The target is a tetrapyrrole biosynthesis glutamyl-tRNA reductase dimerisation domain-containing protein from Saganbacteria.

Target sequence: MSPVKKFKLDNYKEVLKEIEELGRTDCLRELEDRVIKEIIQLICEGTEEAKIKLIKLEALIKEDIGFTPRNKLLVSALRNSIIGALSAAKLCL

Starting binder sequence: MLEKVFKFFVDMLVRIVKEVKMSKEKAEKFFDEGMKPFKKGMRKDVKESDDLDDDIKEIVEVKLHQAEKELKAQLKKLYK

Every structure here is a computed model of target and binder, and every binding outcome is a prediction rather than a measurement.

## Trial 1: Met1Phe + Lys26Asn

Met1Phe + Lys26Asn leaves predicted affinity about the same. At the binder's N-terminus, phenylalanine rests against target Leu74, which methionine only grazed, while the shorter Asn26 in helix 2 loses lysine's contact with target Cys92. The changes may cancel, or both may be minor. The starting design remains the template, the best design so far and the one to which the next mutations are applied.

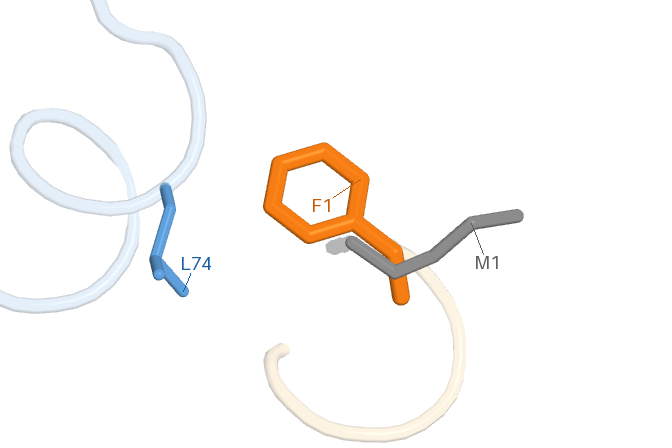
Met1Phe beside target Leu74, with the old side chain in gray, the new one in orange and target residues in blue. The close-ups each come from a single predicted structure, whose polar contacts are dashed; only those that persist from model to model count as bonds in the text.

## Trial 2: Phe30His + Phe38Leu

With Phe30His + Phe38Leu, predicted binding is far weaker. In the template these helix 2 rings cover target Ala88 and Cys92 (Phe30) and Asn80 and Ser81 (Phe38). The variant cannot be placed reliably on the target. Histidine is more polar and leucine smaller, so either could spoil the fit against these small side chains.

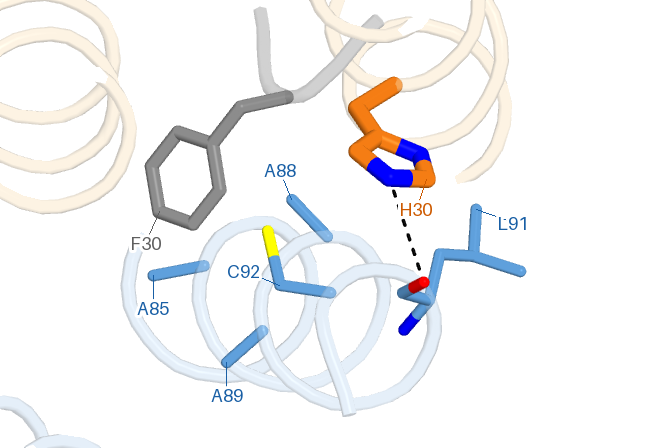
Phe30His near target Ala88, Leu91 and Cys92.

## Trial 3: Arg15Phe + Phe30Lys + Asp51Phe

Arg15Phe + Phe30Lys + Asp51Phe is strongly disfavored by the calculation, and again the binding mode is uncertain. The mutations remove two salt bridges, from binder Arg15 to target Asp33 and from binder Asp51 to target Lys72. They also put a charge where Phe30 met a nonpolar surface. Any of these could contribute.

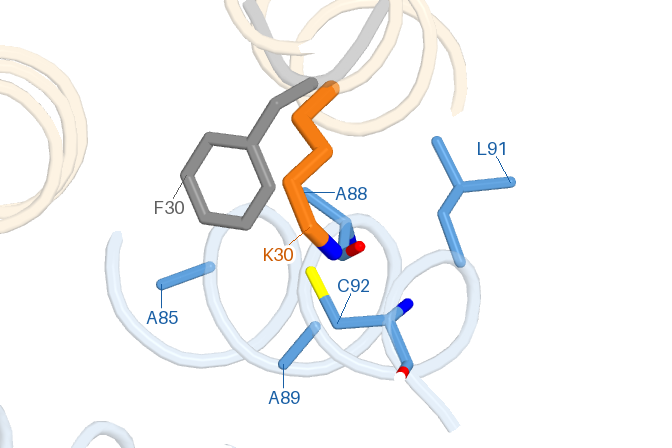
Phe30Lys, superimposed on the template's pose, near target Ala88, Leu91 and Cys92.

## Trial 4: Ser49Asp + Val62Thr + Gln74Tyr

Predicted affinity is higher with Ser49Asp + Val62Thr + Gln74Tyr, and this variant becomes the template. The contacts do not explain the gain. Binder loop residue 49 only brushes target Lys72 before and after, and positions 62 and 74 in helix 3 make no persistent contact with the target. Attraction between aspartate and lysine is possible, as is an effect on the binder's own fold.

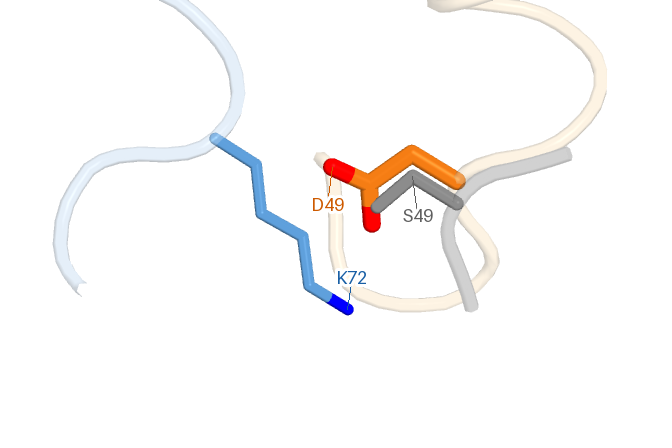
Ser49Asp near target Lys72.

## Trial 5: Phe9His + Pro37His

Phe9His + Pro37His makes little difference to predicted binding, so the template stays. His9 in binder helix 1 keeps phenylalanine's contact with target Ser81, whereas residue 37 in helix 2 shifts from target Gly84 to Ser87. Binder Glu33 loses its hydrogen bond to Ser87, but Phe30 and Phe38 pick up target Ala89 and Ala77. Both mutated sites appear to tolerate a polar ring.

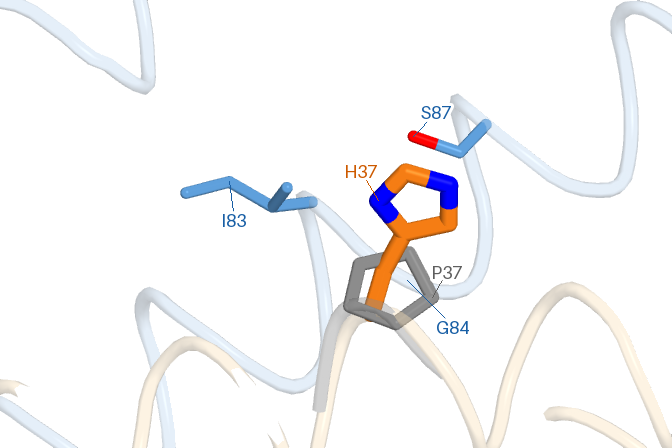
Pro37His near target Ile83, Gly84 and Ser87.

## Trial 6: Phe8Tyr + Glu19Arg

The calculation neither favors nor disfavors Phe8Tyr + Glu19Arg, and it is not kept. Binder residue 8 retains target Glu32 but trades Leu78 and Ser81 for Leu28 and Arg29, apparently an even exchange. Farther along helix 1, Arg19 lies against target Ile40 as glutamate did, suggesting that the sign of the charge matters little there.

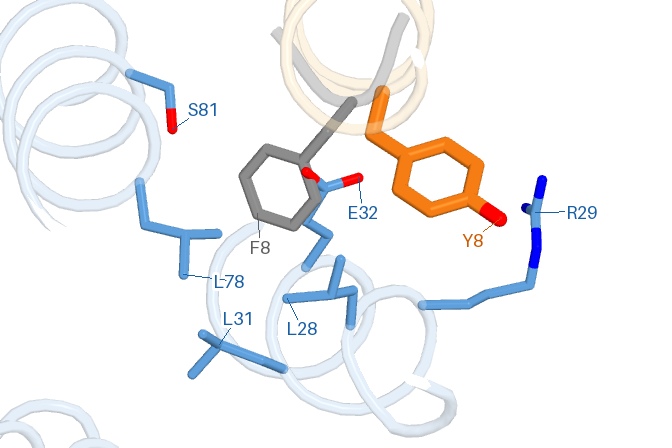
Phe8Tyr among target Leu28, Arg29, Glu32, Leu78 and Ser81.

## Trial 7: Gly41Gln + Met42Tyr + Asp51Trp

Gly41Gln + Met42Tyr + Asp51Trp is predicted to impair binding. The backbone of binder Gly41 hydrogen-bonds to target Asn80, but glutamine merely leans on it. Met42 fits against target Ala77 and Asn80, whereas tyrosine hardly reaches Asn80. Trp51 loses what is, in this template, only a glancing contact with target Lys72. Binder Asp45 also loses its hydrogen bond to target Ser76, so added bulk may be displacing this end of helix 2.

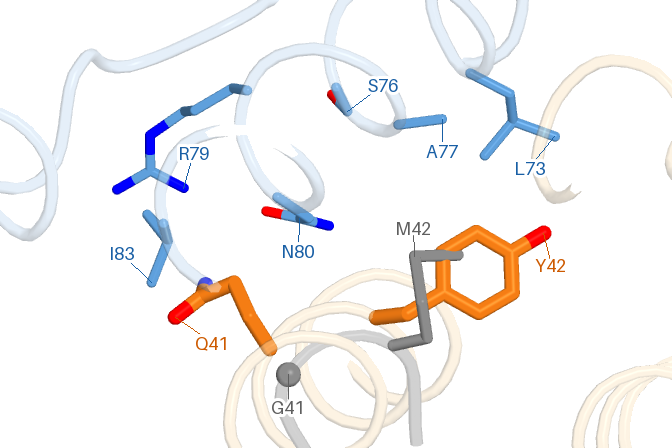
Met42Tyr and Gly41Gln near target Ser76, Ala77 and Asn80.

## Trial 8: Val20Tyr + Glu33Met + Asp51Gly

Predicted affinity holds steady with Val20Tyr + Glu33Met + Asp51Gly, and the template is retained. Binder Tyr20 extends beyond target Ile43 to Cys44 and Cys92. Met33 keeps glutamate's contacts with target Ala88 and Leu91 but gives up the hydrogen bond to Ser87. Gly51 has no lasting target contact, so neither that bond nor the aspartate at 51 appears essential.

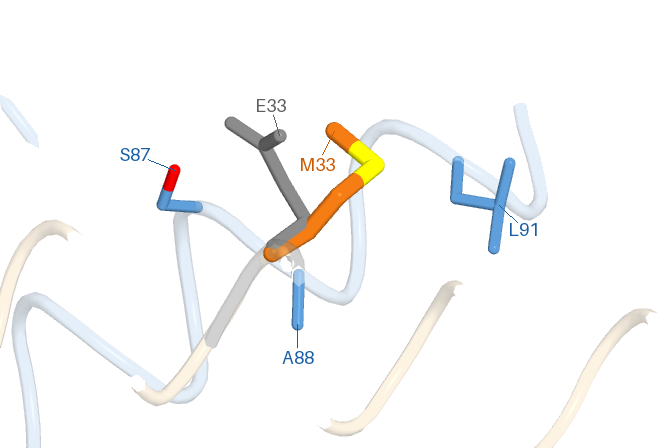
Glu33Met beside target Ser87, Ala88 and Leu91.

## Trial 9: Asp11Asn + Phe30Ile + Glu33Ala

For Asp11Asn + Phe30Ile + Glu33Ala, predicted binding is essentially unchanged, and the mutations are dropped. Asn11 removes a binder negative charge close to target Glu32. Ile30 preserves the contacts with target Ala88 and Cys92 and adds Leu91, while Ala33 gives up its packing but makes a backbone hydrogen bond to target Ser87. Position 30 thus seems able to use an aliphatic side chain in place of a ring.

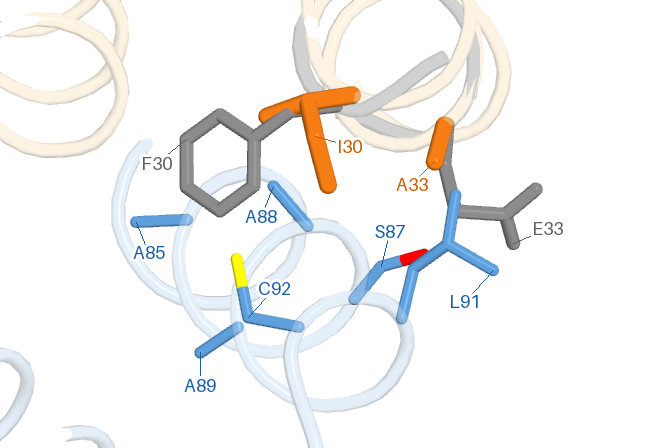
Phe30Ile and Glu33Ala near target Ser87, Ala88, Leu91 and Cys92.

## Trial 10: Ile16Asp + Met42Ile + Asp49Asn

Ile16Asp + Met42Ile + Asp49Asn gives much lower predicted affinity. Binder Ile16 nestles against target Ile39 and Ile40; aspartate keeps only Ile40 and brings a charge onto a hydrophobic patch. Ile42 retains target Ala77 and Asn80, and Asn49 still just skims target Lys72. The cost of stripping water from Asp16 is the likeliest cause, although it is not tested alone.

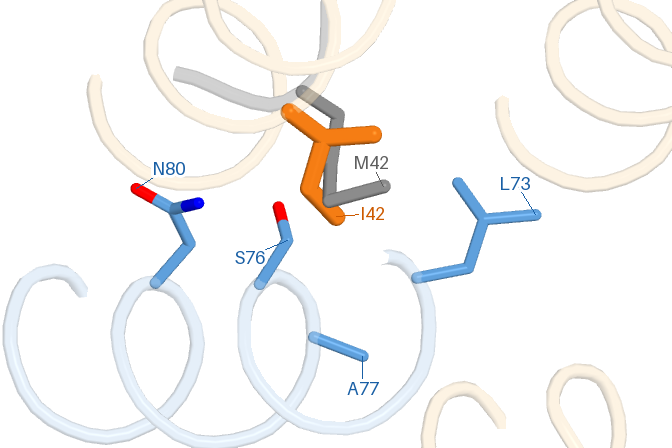
Met42Ile near target Ser76, Ala77 and Asn80.

## Trial 11: Leu2Tyr + Phe30Glu + Asp51Glu

The calculation disfavors Leu2Tyr + Phe30Glu + Asp51Glu. Binder Tyr2 stays on target Leu73, and the longer Glu51 forms a salt bridge with target Lys72. Glu30, however, loses target Cys92 and sets a carboxylate against Ala88 and Leu91. That mismatch probably outweighs the new ion pair.

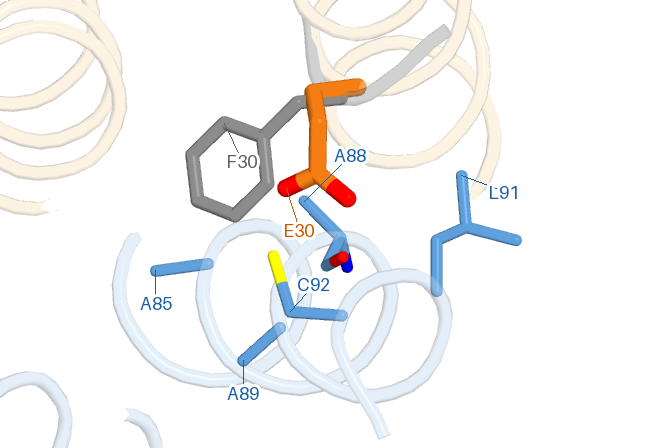
Phe30Glu near target Ala88, Leu91 and Cys92.

## Trial 12: Arg15Val + Val46Trp

Arg15Val + Val46Trp has no clear effect on predicted binding and is not adopted. Binder Val15 maintains contact with target Ile36 but cannot form arginine's salt bridge to Asp33. Trp46 in helix 2 loses valine's faint contact with target Leu73. The salt bridge appears dispensable here, though new contacts from binder Val5 and Phe8 to target Leu28 may compensate.

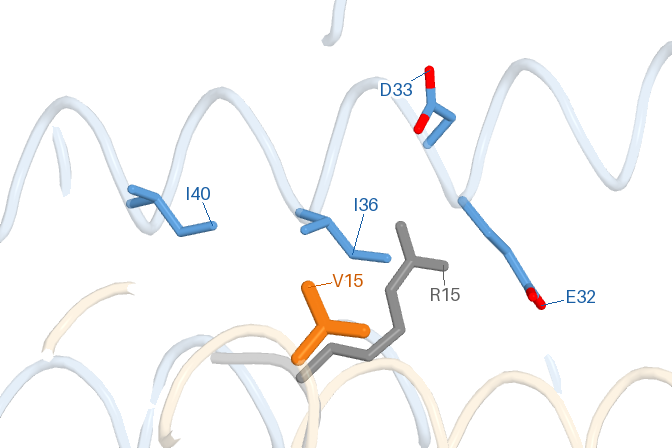
Arg15Val near target Asp33 and Ile36.

## Trial 13: Phe9Asp + Leu13Val + Glu19Ala

Predicted affinity stays level after Phe9Asp + Leu13Val + Glu19Ala, so the template stands. All three helix 1 side chains shrink: Asp9 scarcely meets target Ser81, Val13 loses target Ala85, and Ala19 still touches target Ile40. These binder positions seem to contribute little. Aspartate may be tolerated at 9 because it stays largely clear of the target.

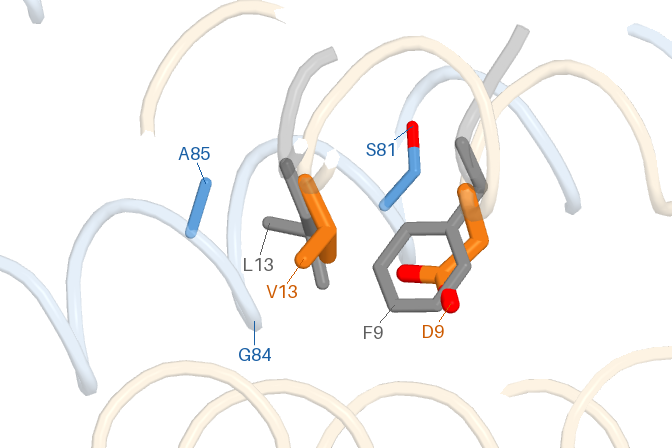
Phe9Asp and Leu13Val near target Ser81, Gly84 and Ala85.

## Trial 14: Arg15Lys + Lys29Arg + Phe30Asp

Arg15Lys + Lys29Arg + Phe30Asp is predicted to impair binding severely. Binder Lys15 keeps target Ile36 without bridging to Asp33, and residue 29 remains marginal to target Leu91. Asp30, like glutamate before it, loses target Cys92 and presses a charge against Ala88 and Leu91. Since the variant with valine at 15 tolerated losing the same bridge, Asp30 is the leading suspect.

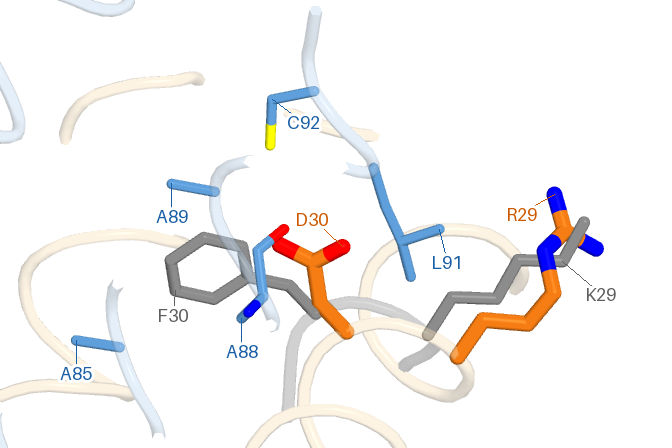
Phe30Asp and Lys29Arg near target Ala88, Leu91 and Cys92.

## Trial 15: Phe30Gly + Phe38Glu

Predicted binding is much weaker for Phe30Gly + Phe38Glu. With no side chain, binder Gly30 makes only slight contact with target Ala88 and Leu91. Glu38 keeps target Ser81 but loses Asn80. Removing both rings probably leaves the interface poorly filled, and glycine may also destabilize helix 2.

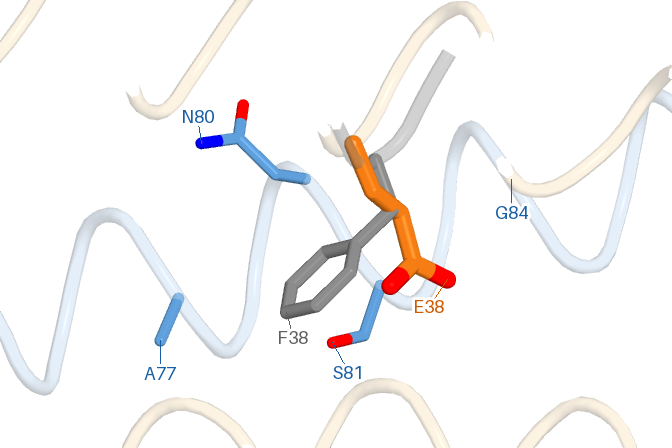
Phe38Glu near target Asn80, Ser81 and Gly84.

## Trial 16: Val20Ala + Lys29Arg + Asp49Glu

Val20Ala + Lys29Arg + Asp49Glu matches the template in predicted affinity and does not replace it. Binder Ala20 largely withdraws from target Ile43. Arg29 now hydrogen-bonds to the backbone of target Leu91 and touches Cys92, while Glu49 forms a salt bridge with target Lys72. These polar gains may only offset the lost packing, or they may be worth little in competition with water.

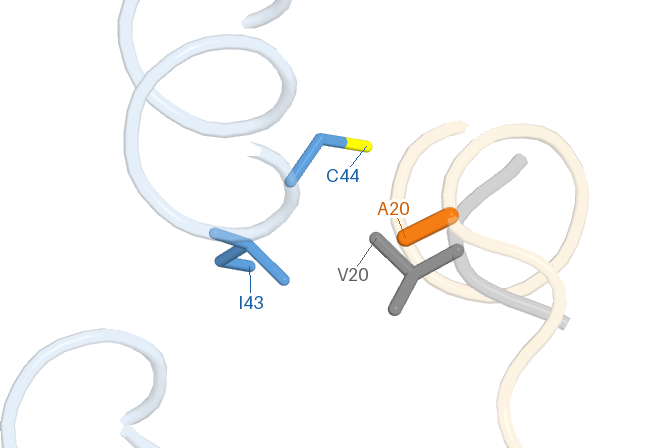
Val20Ala near target Ile43 and Cys44.

## Trial 17: Val5Leu + Gly34Gln + Phe38His

Val5Leu + Gly34Gln + Phe38His lowers predicted affinity sharply and yields no dependable model of the complex. In the template, binder Val5 contacts target Leu74, Ala77 and Leu78, Gly34 lightly touches target Gly84 and Ala88, and Phe38 covers target Asn80 and Ser81. Glutamine may crowd the gap between the helices, and histidine makes position 38 more polar. The effects cannot be separated, but this is the third large predicted loss involving Phe38.

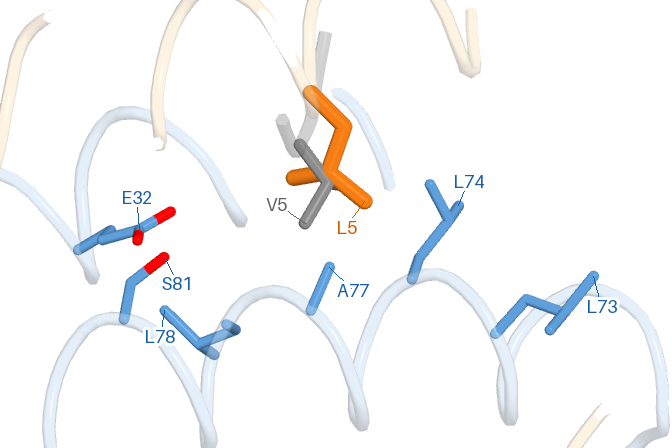
Val5Leu near target Leu74, Ala77 and Leu78.

## Trial 18: Val5Tyr + Asp11Asn

Val5Tyr + Asp11Asn is predicted to improve binding and becomes the template. Binder Tyr5 keeps target Leu74 and Ala77, exchanges Leu78 for Leu73, and hydrogen-bonds to Asn71 in a target loop. Asn11 lies against target Glu32 without aspartate's like charge, and binder Met12 gains a backbone hydrogen bond to Glu32. Asp11Asn brought no net gain in trial 9, which hints at a role for tyrosine, but neither mutation is tested alone.

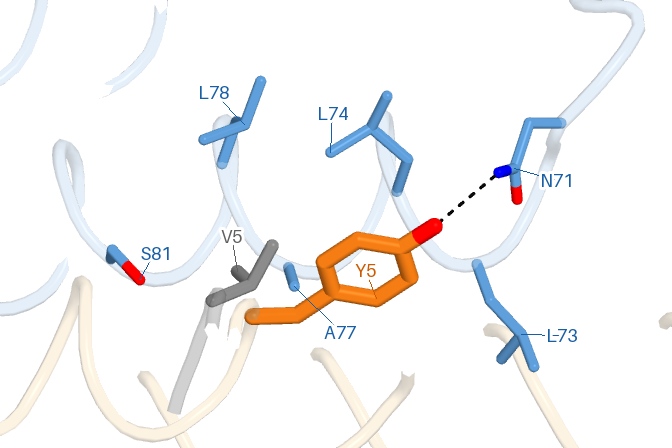
Val5Tyr among target Asn71, Leu73, Leu74 and Ala77.

## The resulting design

The best design combines Val5Tyr + Asp11Asn + Ser49Asp + Val62Thr + Gln74Tyr. Its predicted binding is far stronger than that of the starting design, and its interface is modeled with confidence.

Final binder sequence: MLEKYFKFFVNMLVRIVKEVKMSKEKAEKFFDEGMKPFKKGMRKDVKEDDDLDDDIKEIVETKLHQAEKELKAYLKKLYK

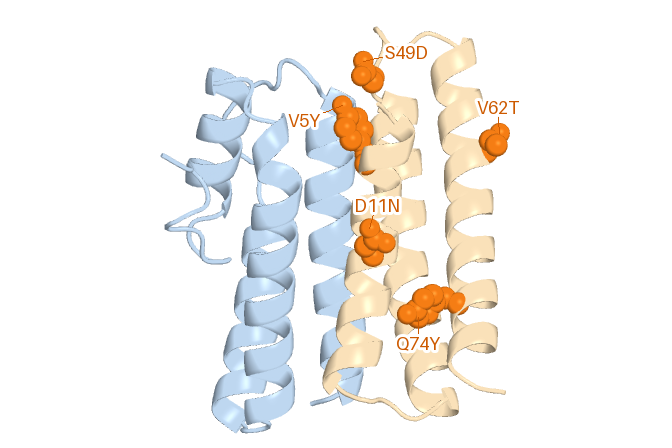
The final complex, with the target in pale blue, the binder in pale orange and the side chains that differ from the start as orange spheres.

## What the target wants from a binder

The predictions favor a largely hydrophobic face on binder helices 1 and 2, although each preference is inferred from combined mutations. Position 30 gives the clearest pattern: phenylalanine or isoleucine suits the surface around target Ala88 and Cys92, whereas every variant with a charged residue, histidine or glycine there is disfavored. Phe38 is best retained over target Asn80 and Ser81, as is Ile16 against target Ile39 and Ile40. Binder Met12, never varied, adds packing against target Val35, Ile36 and Ala85.

Near target Ser76 and Asn80, the calculation favors keeping binder Gly41 and Met42, which preserves the hydrogen bonds made by Gly41 and Asp45. At the start of helix 1, it favors Tyr5, which offers a ring to target Leu73 and Leu74 and a hydrogen bond to Asn71, together with neutral Asn11 beside target Glu32. The combination of binder Asp49, Thr62 and Tyr74 is also favored, for reasons the contacts leave open.

Binder positions 9, 13, 19, 20 and 33 appear tolerant, and adding a salt bridge to target Lys72 brings no net predicted gain in the variants tried. The changes to avoid are charges on the hydrophobic patches, loss of large nonpolar side chains at 30 and 38, and probably added bulk at 34, 41 and 42.